# Nanobody substitutions against a STAS domain-containing protein

The target is a STAS domain-containing protein from Planctomycetaceae.

Target sequence: MVENLEIFEVEVSAPNLVVVPQGSTLQFLYSNVQTESNKVLRLFDAPEIKNVIIDLSKVDYLDSIIIGSIIRLLQRARQTGGQAVFCNACENMQNILKCIKVGSLWPLFETREEAIAAINAN

Starting nanobody, numbered sequentially along the chain: QLQLVESGGGLVQAGGSMRLSCAASGFSNIYRFGWHRQAPGKQRELVAKIIADSTYYDDSVKGRFTISRDNTKNTVYLQMNSLKVEDTAVYYCAAYTLGLYGTEEYWGQGTQVTVSS

The two are predicted to dock like this:
């Protein structure tokens, strides 16, 4: 378990890292977003962590700062040869991902269980 | 060469049963199989899917159709019981794999199921 995270909930089950954005907490938080993102990114320093699953079940909207941090995580996993995917996006989040062209770069699964099954089949 | 081959279709009387098979060759990483159907003049629709051990069925076939798979043969089945004229369609096997940038979707050639009254 990674301590002192508020913006992201993290579940580590090697080789998978599940990251659950909790919402947007914007007022004073740019440095907190960067700090939490860096803490989560350092989990990829462990050689047993390969994949990231972004679980959008807790949100129906994310601002560009949080989305940017999520993209950093997805890119880090891909750069190290791992799988990087989204799951559990509600219709509004699916539309947001489509509008910003993220949905064409990263797989989106309906459920976390389907995402895990797809990763495990690899 | 990756290939999905459907078999088992044909003509059946209403109330009868039929079993479709779809053999996947050359695959090592299928995470989802699905059966879809396309009736004349209609769009292709999902009938049933299996992801690991979890199954889903369209409401129109619940209780009558059963999807299953044999992992040792890399084969998916659709057991169709209590067939209705409305089940008449071309049935397609679909398989899904995860690539680096997205999912990859593969389809069989389709097999005709005709239910006569």
């Amino acid at each position: 378990m990674v301590e002192n995270l508020e913006i992201f909930e993290v579940e580590v089950s090697a080789p998978n890292l599940v990251v659950v954005p909790q919402g947007s907490t914007l007022q004073f938080l740019y440095s907190n977003v960067q700090t939490e993102s860096n803490k989560v990114l350092r989990l990829f320093d462990a050689p047993e962590i390969k994949n990231v699953i972004i679980d959008l079940s807790k949100v129906d909207y994310l601002d560009s700062i949080i989305i940017g941090s999520i993209i950093r995580l997805l890119q880090r996993a891909r750069q190290t040869g791992g799988q990087a995917v989204f799951c559990n996006a509600c219709e509004n989040m699916q539309n947001i991902l489509k509008c910003i062209k993220v949905g064409s770069l990263w797989p989106l699964f309906e459920t976390r269980e389907e995402a895990i099954a797809a990763i495990n089949a690899n | 060469q990756l290939q999905l081959v459907e078999s088992g279709g044909g003509l059946v009387q209403a109330g009868g049963s039929m079993r479709l098979s779809c053999a996947a060759s050359g695959f090592s990483n299928i995470y989802r199989f699905g059966w879809h159907r396309q009736a004349p003049g209609k769009q292709r629709e999902l009938v049933a899917k299996i992801i690991a051990d979890s199954t889903y069925y369209d409401d129109s076939v619940k209780g009558r159709f059963t999807i299953s798979r044999d992992n040792t043969k890399n084969t998916v089945y659709l057991q169709m019981n209590s067939l209705k004229v409305e089940d008449t369609a071309v049935y397609y096997c679909a398989a899904y794999t995860l690539g680096l940038y997205g999912t990859e979707e593969y389809w069989g050639q389709g097999t005709q199921v005709t239910v006569s009254s």

All structures here are modeled, and the effects on binding are estimates that no experiment has tested.

## Round 1: Arg32Lys + Ile51Val

With Arg32Lys + Ile51Val, predicted binding is stronger. In the binder's CDR1, Lys32 keeps arginine's salt bridge to target Glu114, and in CDR2 the smaller Val51 still packs against that glutamate. Binder Lys49 gains a salt bridge to Glu114, while binder Tyr31 stops packing on it. The trimmer side chains may let more positive charge reach this acidic spot. Both carry forward in the running best.

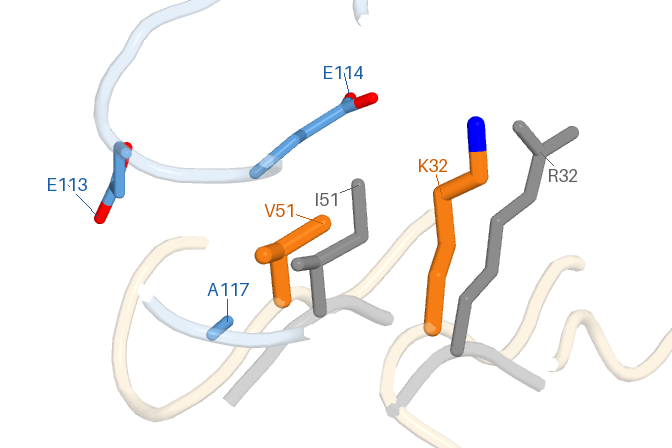
Ile51Val and Arg32Lys, with old side chains gray, new ones orange, and target Glu113, Glu114 and Ala117 blue. These views use one predicted model apiece and draw its polar contacts as dashes; the discussion ignores those that don't recur across predictions.

## Round 2: Lys32Asn + Leu100Lys + Gly102Leu

Lys32Asn + Leu100Lys + Gly102Leu comes out far behind in the prediction and is dropped. The variant cannot be placed reliably, so only the old contacts offer clues. Neutral asparagine cannot keep the salt bridge to target Glu114. In CDR3, Lys100 puts positive charge where the backbone hydrogen-bonds to target Arg78, and Leu102 adds bulk beside target Pro107. Any of these could contribute.

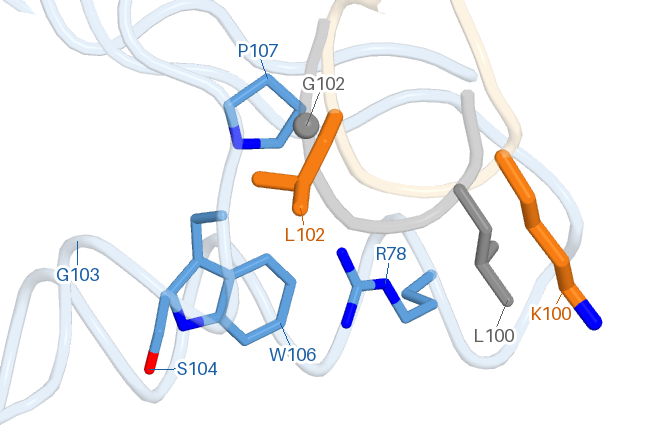
Gly102Leu and Leu100Lys, overlaid on the earlier pose near target Arg78 and Pro107.

## Round 3: Leu98Phe

Leu98Phe sends computed binding sharply down. Leu98, in CDR3, rests on a hydrophobic patch formed by target Pro107, Phe109, Ala118 and Ile119. Phenylalanine is also hydrophobic, yet it yields no dependable complex, perhaps because its broad, rigid ring does not fit. The running best keeps leucine.

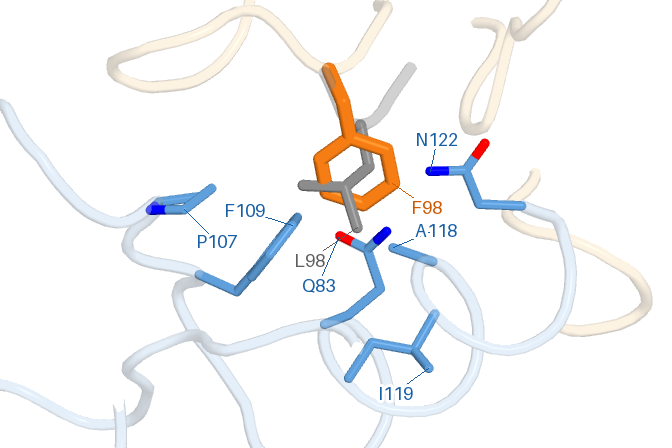
Leu98Phe among target Pro107, Phe109, Ala118 and Ile119.

## Round 4: Tyr31Asn

Predicted binding is much weaker with Tyr31Asn, so tyrosine stays. This CDR1 ring lies against target Phe109, Ala117 and Ala118. A short, polar amide probably cannot cover that nonpolar surface, though the variant's own contacts are uncertain.

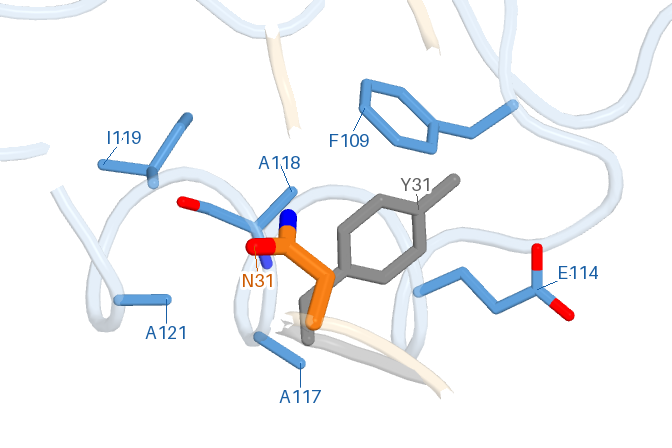
Tyr31Asn, superimposed on the earlier pose beside target Phe109, Ala117 and Ala118.

## Round 5: Val51Gln

Val51Gln falls far behind the running best in the prediction. Valine packs compactly against target Glu114, whereas glutamine leaves the binder without a clear placement. A longer, polar side chain may disturb the salt bridges around that glutamate.

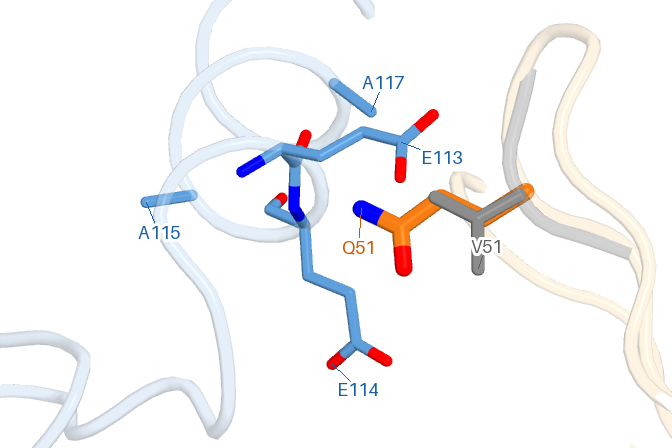
Val51Gln, laid onto the earlier pose near target Glu113 and Glu114.

## Round 6: Val51Asp + Leu98Ile

Computed binding drops steeply with Val51Asp + Leu98Ile, and neither is kept. No trustworthy arrangement emerges. Aspartate would bring negative charge against target Glu114, while isoleucine branches closer to the backbone than leucine and may fit poorly around target Phe109. Their effects cannot be separated.

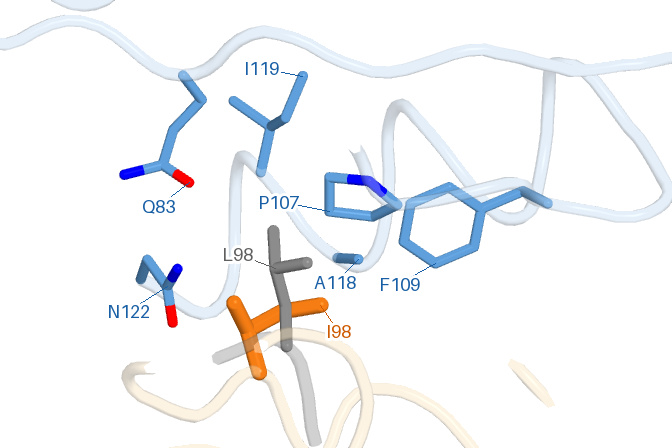
Leu98Ile, overlaid on the earlier pose among target Pro107, Phe109 and Ile119.

## Round 7: Leu98His + Tyr101Trp

Leu98His + Tyr101Trp makes predicted binding far weaker and is set aside. The new contacts are unresolved, but histidine would put a polar ring on the target's hydrophobic patch. Binder Tyr101, in CDR3, lies against target Arg78 and Leu105, where tryptophan may be too bulky.

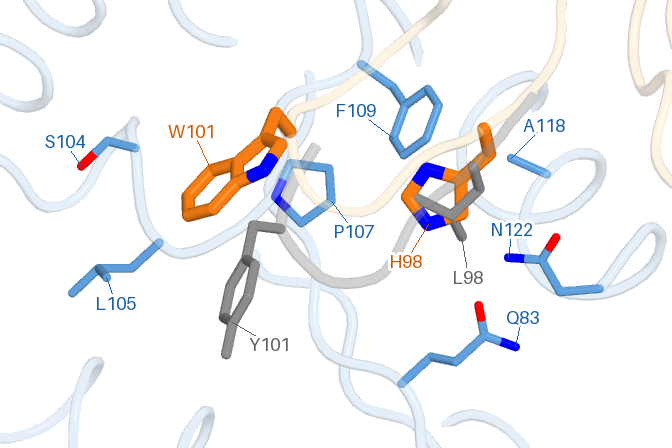
Leu98His and Tyr101Trp with target Leu105, Pro107, Phe109 and Ala118.

## Round 8: Asn29Thr

Asn29Thr comes out behind the running best in the prediction. Asn29, in CDR1, only grazes target Ala121 and Asn122. Threonine packs against Ala121, but binder Leu98 loses contact with target Ile119. A gain at the rim may thus cost more valuable packing in the hydrophobic patch.

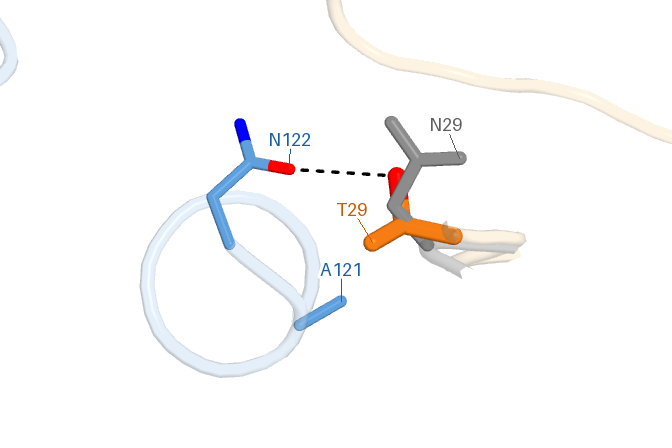
Asn29Thr beside target Ala121 and Asn122.

## Round 9: Asn29Val + Val51Ala + Tyr101Phe

With Asn29Val + Val51Ala + Tyr101Phe, computed binding goes far down, and the running best stands. The binder gives up an amide near target Asn122, packing surface against target Glu114, and the hydroxyl of the ring beside target Arg78. Without a credible complex, it is unclear which loss matters.

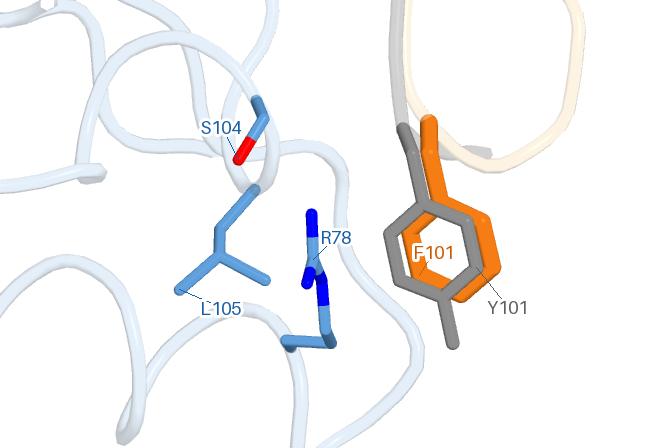
Tyr101Phe, superimposed on the earlier pose near target Arg78 and Leu105.

## Round 10: Ser28Gly + Leu100His

Predicted binding weakens with Ser28Gly + Leu100His, so both are discarded. In CDR1, Gly28 brushes target Ala121 just as serine does. His100 loses the backbone hydrogen bond to target Arg78, and binder Tyr101 and Leu98 stop packing on target Arg78 and Ile119, respectively. The pattern suggests that CDR3 shifts.

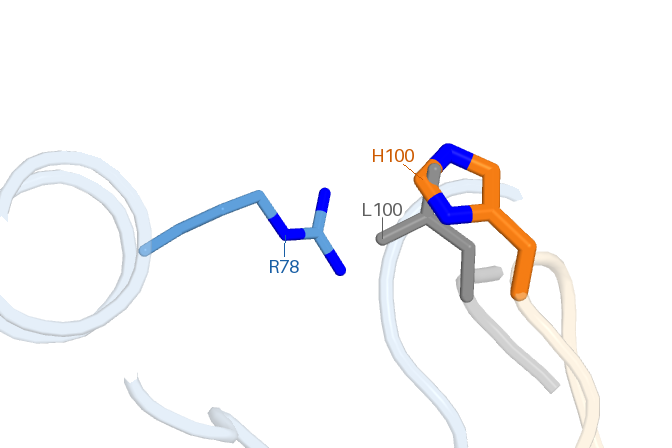
Leu100His next to target Arg78.

## Round 11: Thr103Leu

Thr103Leu lands far behind the running best in the prediction. Thr103, in CDR3, sits against target Phe109. Leucine might seem a natural partner for that ring, but the binder's position becomes uncertain, possibly because the larger side chain lacks room.

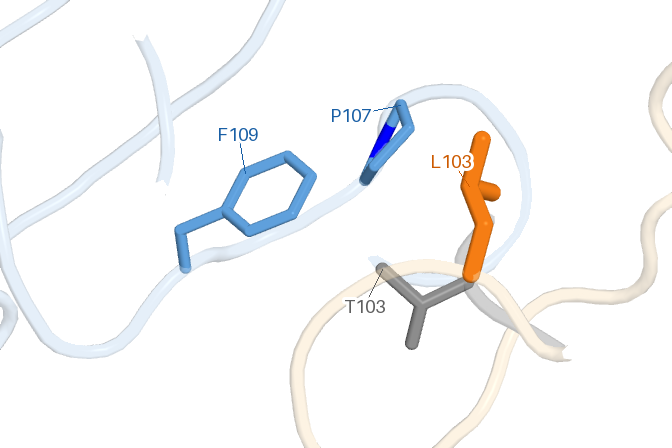
Thr103Leu beside target Pro107 and Phe109.

## Round 12: Lys49Asn + Ser54His + Gly102Ile

Lys49Asn + Ser54His + Gly102Ile greatly lowers computed binding and is not retained. In CDR2, Lys49 forms salt bridges with target Glu110 and Glu114, and Ser54 hydrogen-bonds to target Glu113. Losing the charge could explain why no convincing complex appears, as could the added bulk at binder positions 54 and 102.

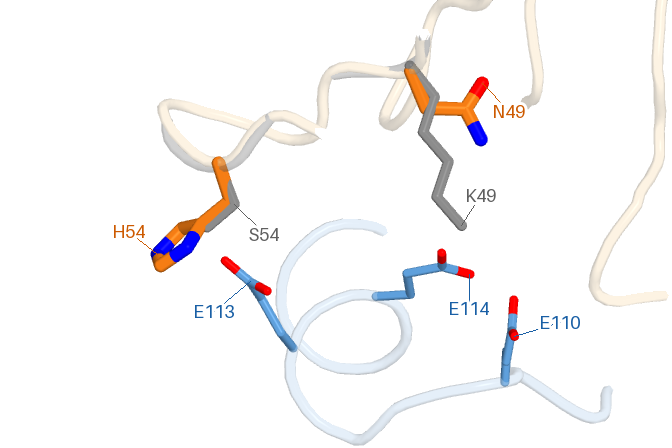
Ser54His and Lys49Asn, laid onto the earlier pose by target Glu110, Glu113 and Glu114.

## Round 13: Ile30Leu + Tyr31Gln + Gly102Glu

For Ile30Leu + Tyr31Gln + Gly102Glu, predicted binding is much weaker than for the running best. Binder Ile30 and Gly102 only skim target Ala121 and Pro107, and the new contacts cannot be assigned. Loss of the binder's Tyr31 ring is a plausible cause, given round 4, but is not isolated here.

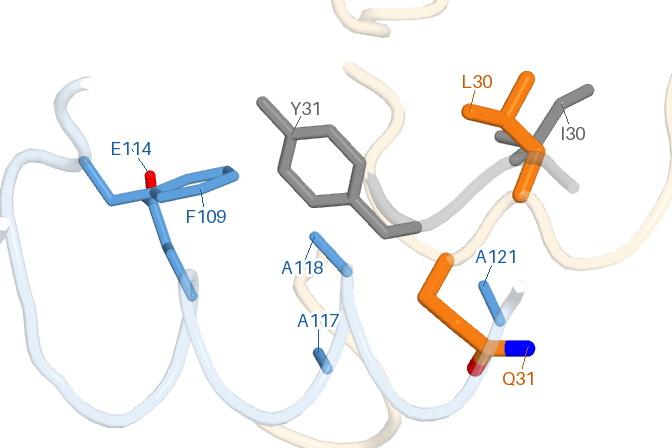
Tyr31Gln and Ile30Leu, overlaid on the earlier pose near target Phe109, Ala118 and Ala121.

## Round 14: Val51Asn + Ser54His

The prediction puts Val51Asn + Ser54His far behind, and the pair is dropped. Its binding geometry is unsettled. Asparagine replaces a nonpolar contact with target Glu114, while histidine may be too large to reproduce serine's hydrogen bond to target Glu113.

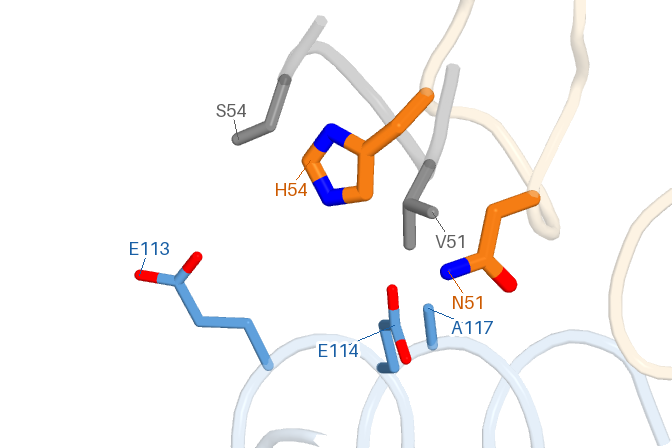
Val51Asn and Ser54His, superimposed on the earlier pose beside target Glu113 and Glu114.

## Round 15: Tyr101Gln

Computed binding goes down with Tyr101Gln, so tyrosine remains. Glutamine finds no lasting contact to replace the ring's packing on target Arg78 and Leu105. Binder Leu100 also loses its backbone hydrogen bond to Arg78, and binder Leu98 its contact with target Ile119, suggesting that the ring steadies the loop.

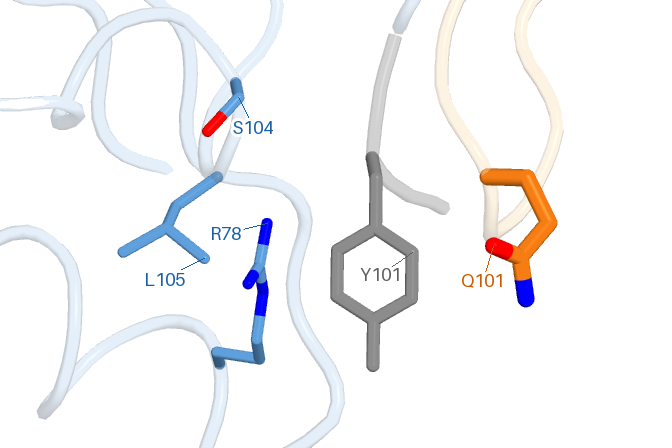
Tyr101Gln with target Arg78, Ser104 and Leu105.

## Round 16: Asn29Lys + Leu100Ile

Asn29Lys + Leu100Ile gives weaker predicted binding than the running best. Lys29 turns a glancing contact with target Asn122 into packing, and Ile100 preserves the backbone hydrogen bond to target Arg78. However, binder Leu98 again parts from target Ile119, which may outweigh the gain.

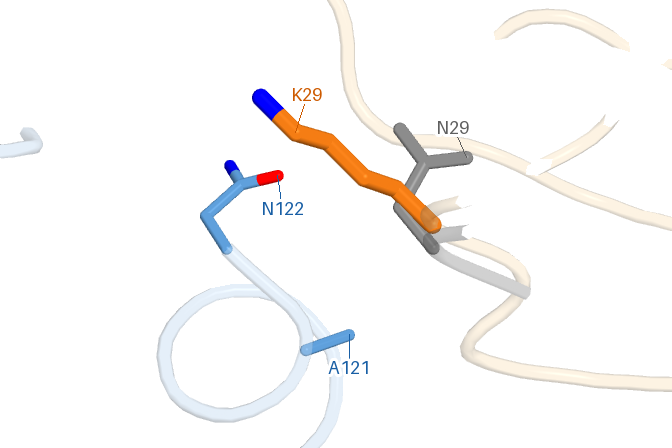
Asn29Lys near target Ala121 and Asn122.

## Round 17: Ser54Asn

Ser54Asn leaves computed binding essentially unchanged. Asparagine keeps the hydrogen bond to target Glu113 and adds packing there, while binder Tyr101 loses its packing on target Arg78. These changes may offset each other, and the running best keeps serine.

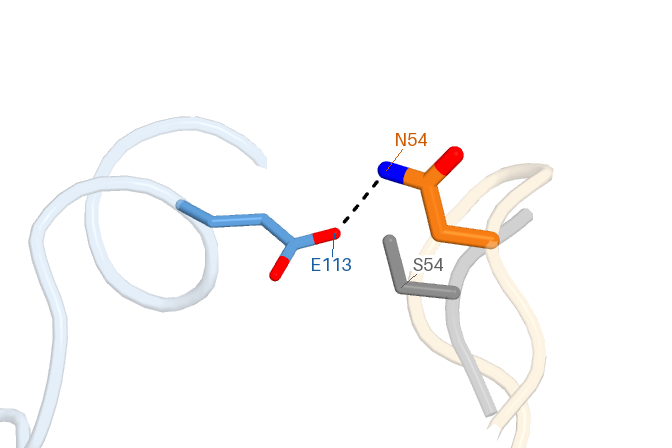
Ser54Asn beside target Glu113.

## Round 18: Phe33Trp + Leu100Pro + Gly102Arg

Phe33Trp + Leu100Pro + Gly102Arg comes out ahead in the prediction and becomes the running best. The contacts explain little: CDR1 position 33 has no persistent target contact before or after, Pro100 keeps the backbone hydrogen bond to target Arg78, and Arg102, like glycine, only brushes target Pro107. Binder Leu98 does gain packing on target Asn122. Proline may stiffen CDR3 in a useful shape, but no single substitution can take the credit.

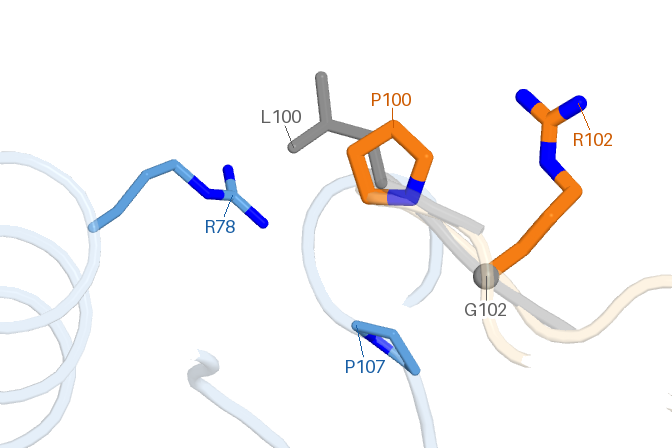
Leu100Pro and Gly102Arg near target Arg78 and Pro107.

## Round 19: Leu98Met

Computed binding goes up with Leu98Met, which joins the running best. Methionine retains leucine's packing on target Pro107, Phe109, Ala118, Ile119 and Asn122 and also reaches target Gln83, although a backbone hydrogen bond to Asn122 is lost. Its flexible, unbranched chain probably follows this surface better than the rings and branched chains tried here.

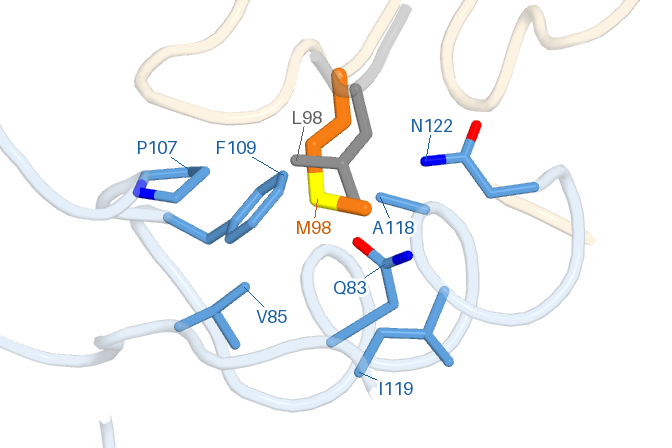
Leu98Met among target Gln83, Pro107, Phe109, Ala118, Ile119 and Asn122.

## What this target wants from a binder

The best design overall carries Arg32Lys + Phe33Trp + Ile51Val + Leu98Met + Leu100Pro + Gly102Arg. Its predicted binding is far stronger than the starting nanobody's, and its interface is modeled with confidence.

Final sequence: QLQLVESGGGLVQAGGSMRLSCAASGFSNIYKWGWHRQAPGKQRELVAKIVADSTYYDDSVKGRFTISRDNTKNTVYLQMNSLKVEDTAVYYCAAYTMGPYRTEEYWGQGTQVTVSS

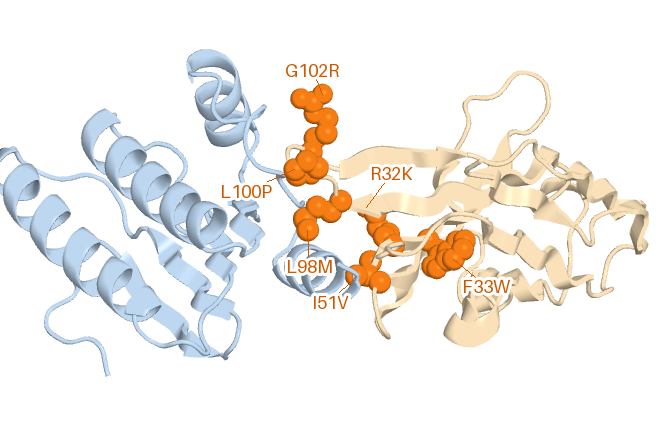
The final complex, with the target pale blue, the binder pale orange and side chains that differ from the start as orange spheres.

On the target's hydrophobic patch around Phe109, Ala118 and Ile119, the predictions favor a flexible, nonpolar methionine at binder position 98, supported by aromatic Tyr31 and small Thr103. Against the target's acidic Glu110, Glu113 and Glu114, they favor lysines at binder positions 32 and 49, compact Val51, and a small hydrogen-bonding residue, serine or asparagine, at 54. Near target Arg78 and Leu105, they favor the binder's Tyr101 ring and a backbone hydrogen bond from position 100, which proline preserves.

The predictions argue against phenylalanine at binder position 98, leucine at 103, threonine at 29, and the polar amides tried at 31, 51 and 101. Removing either lysine or placing an acid at 51 also looks unfavorable, though those changes appear only in combinations. Extra contact at the rim seems a poor trade when it loosens packing on the hydrophobic patch.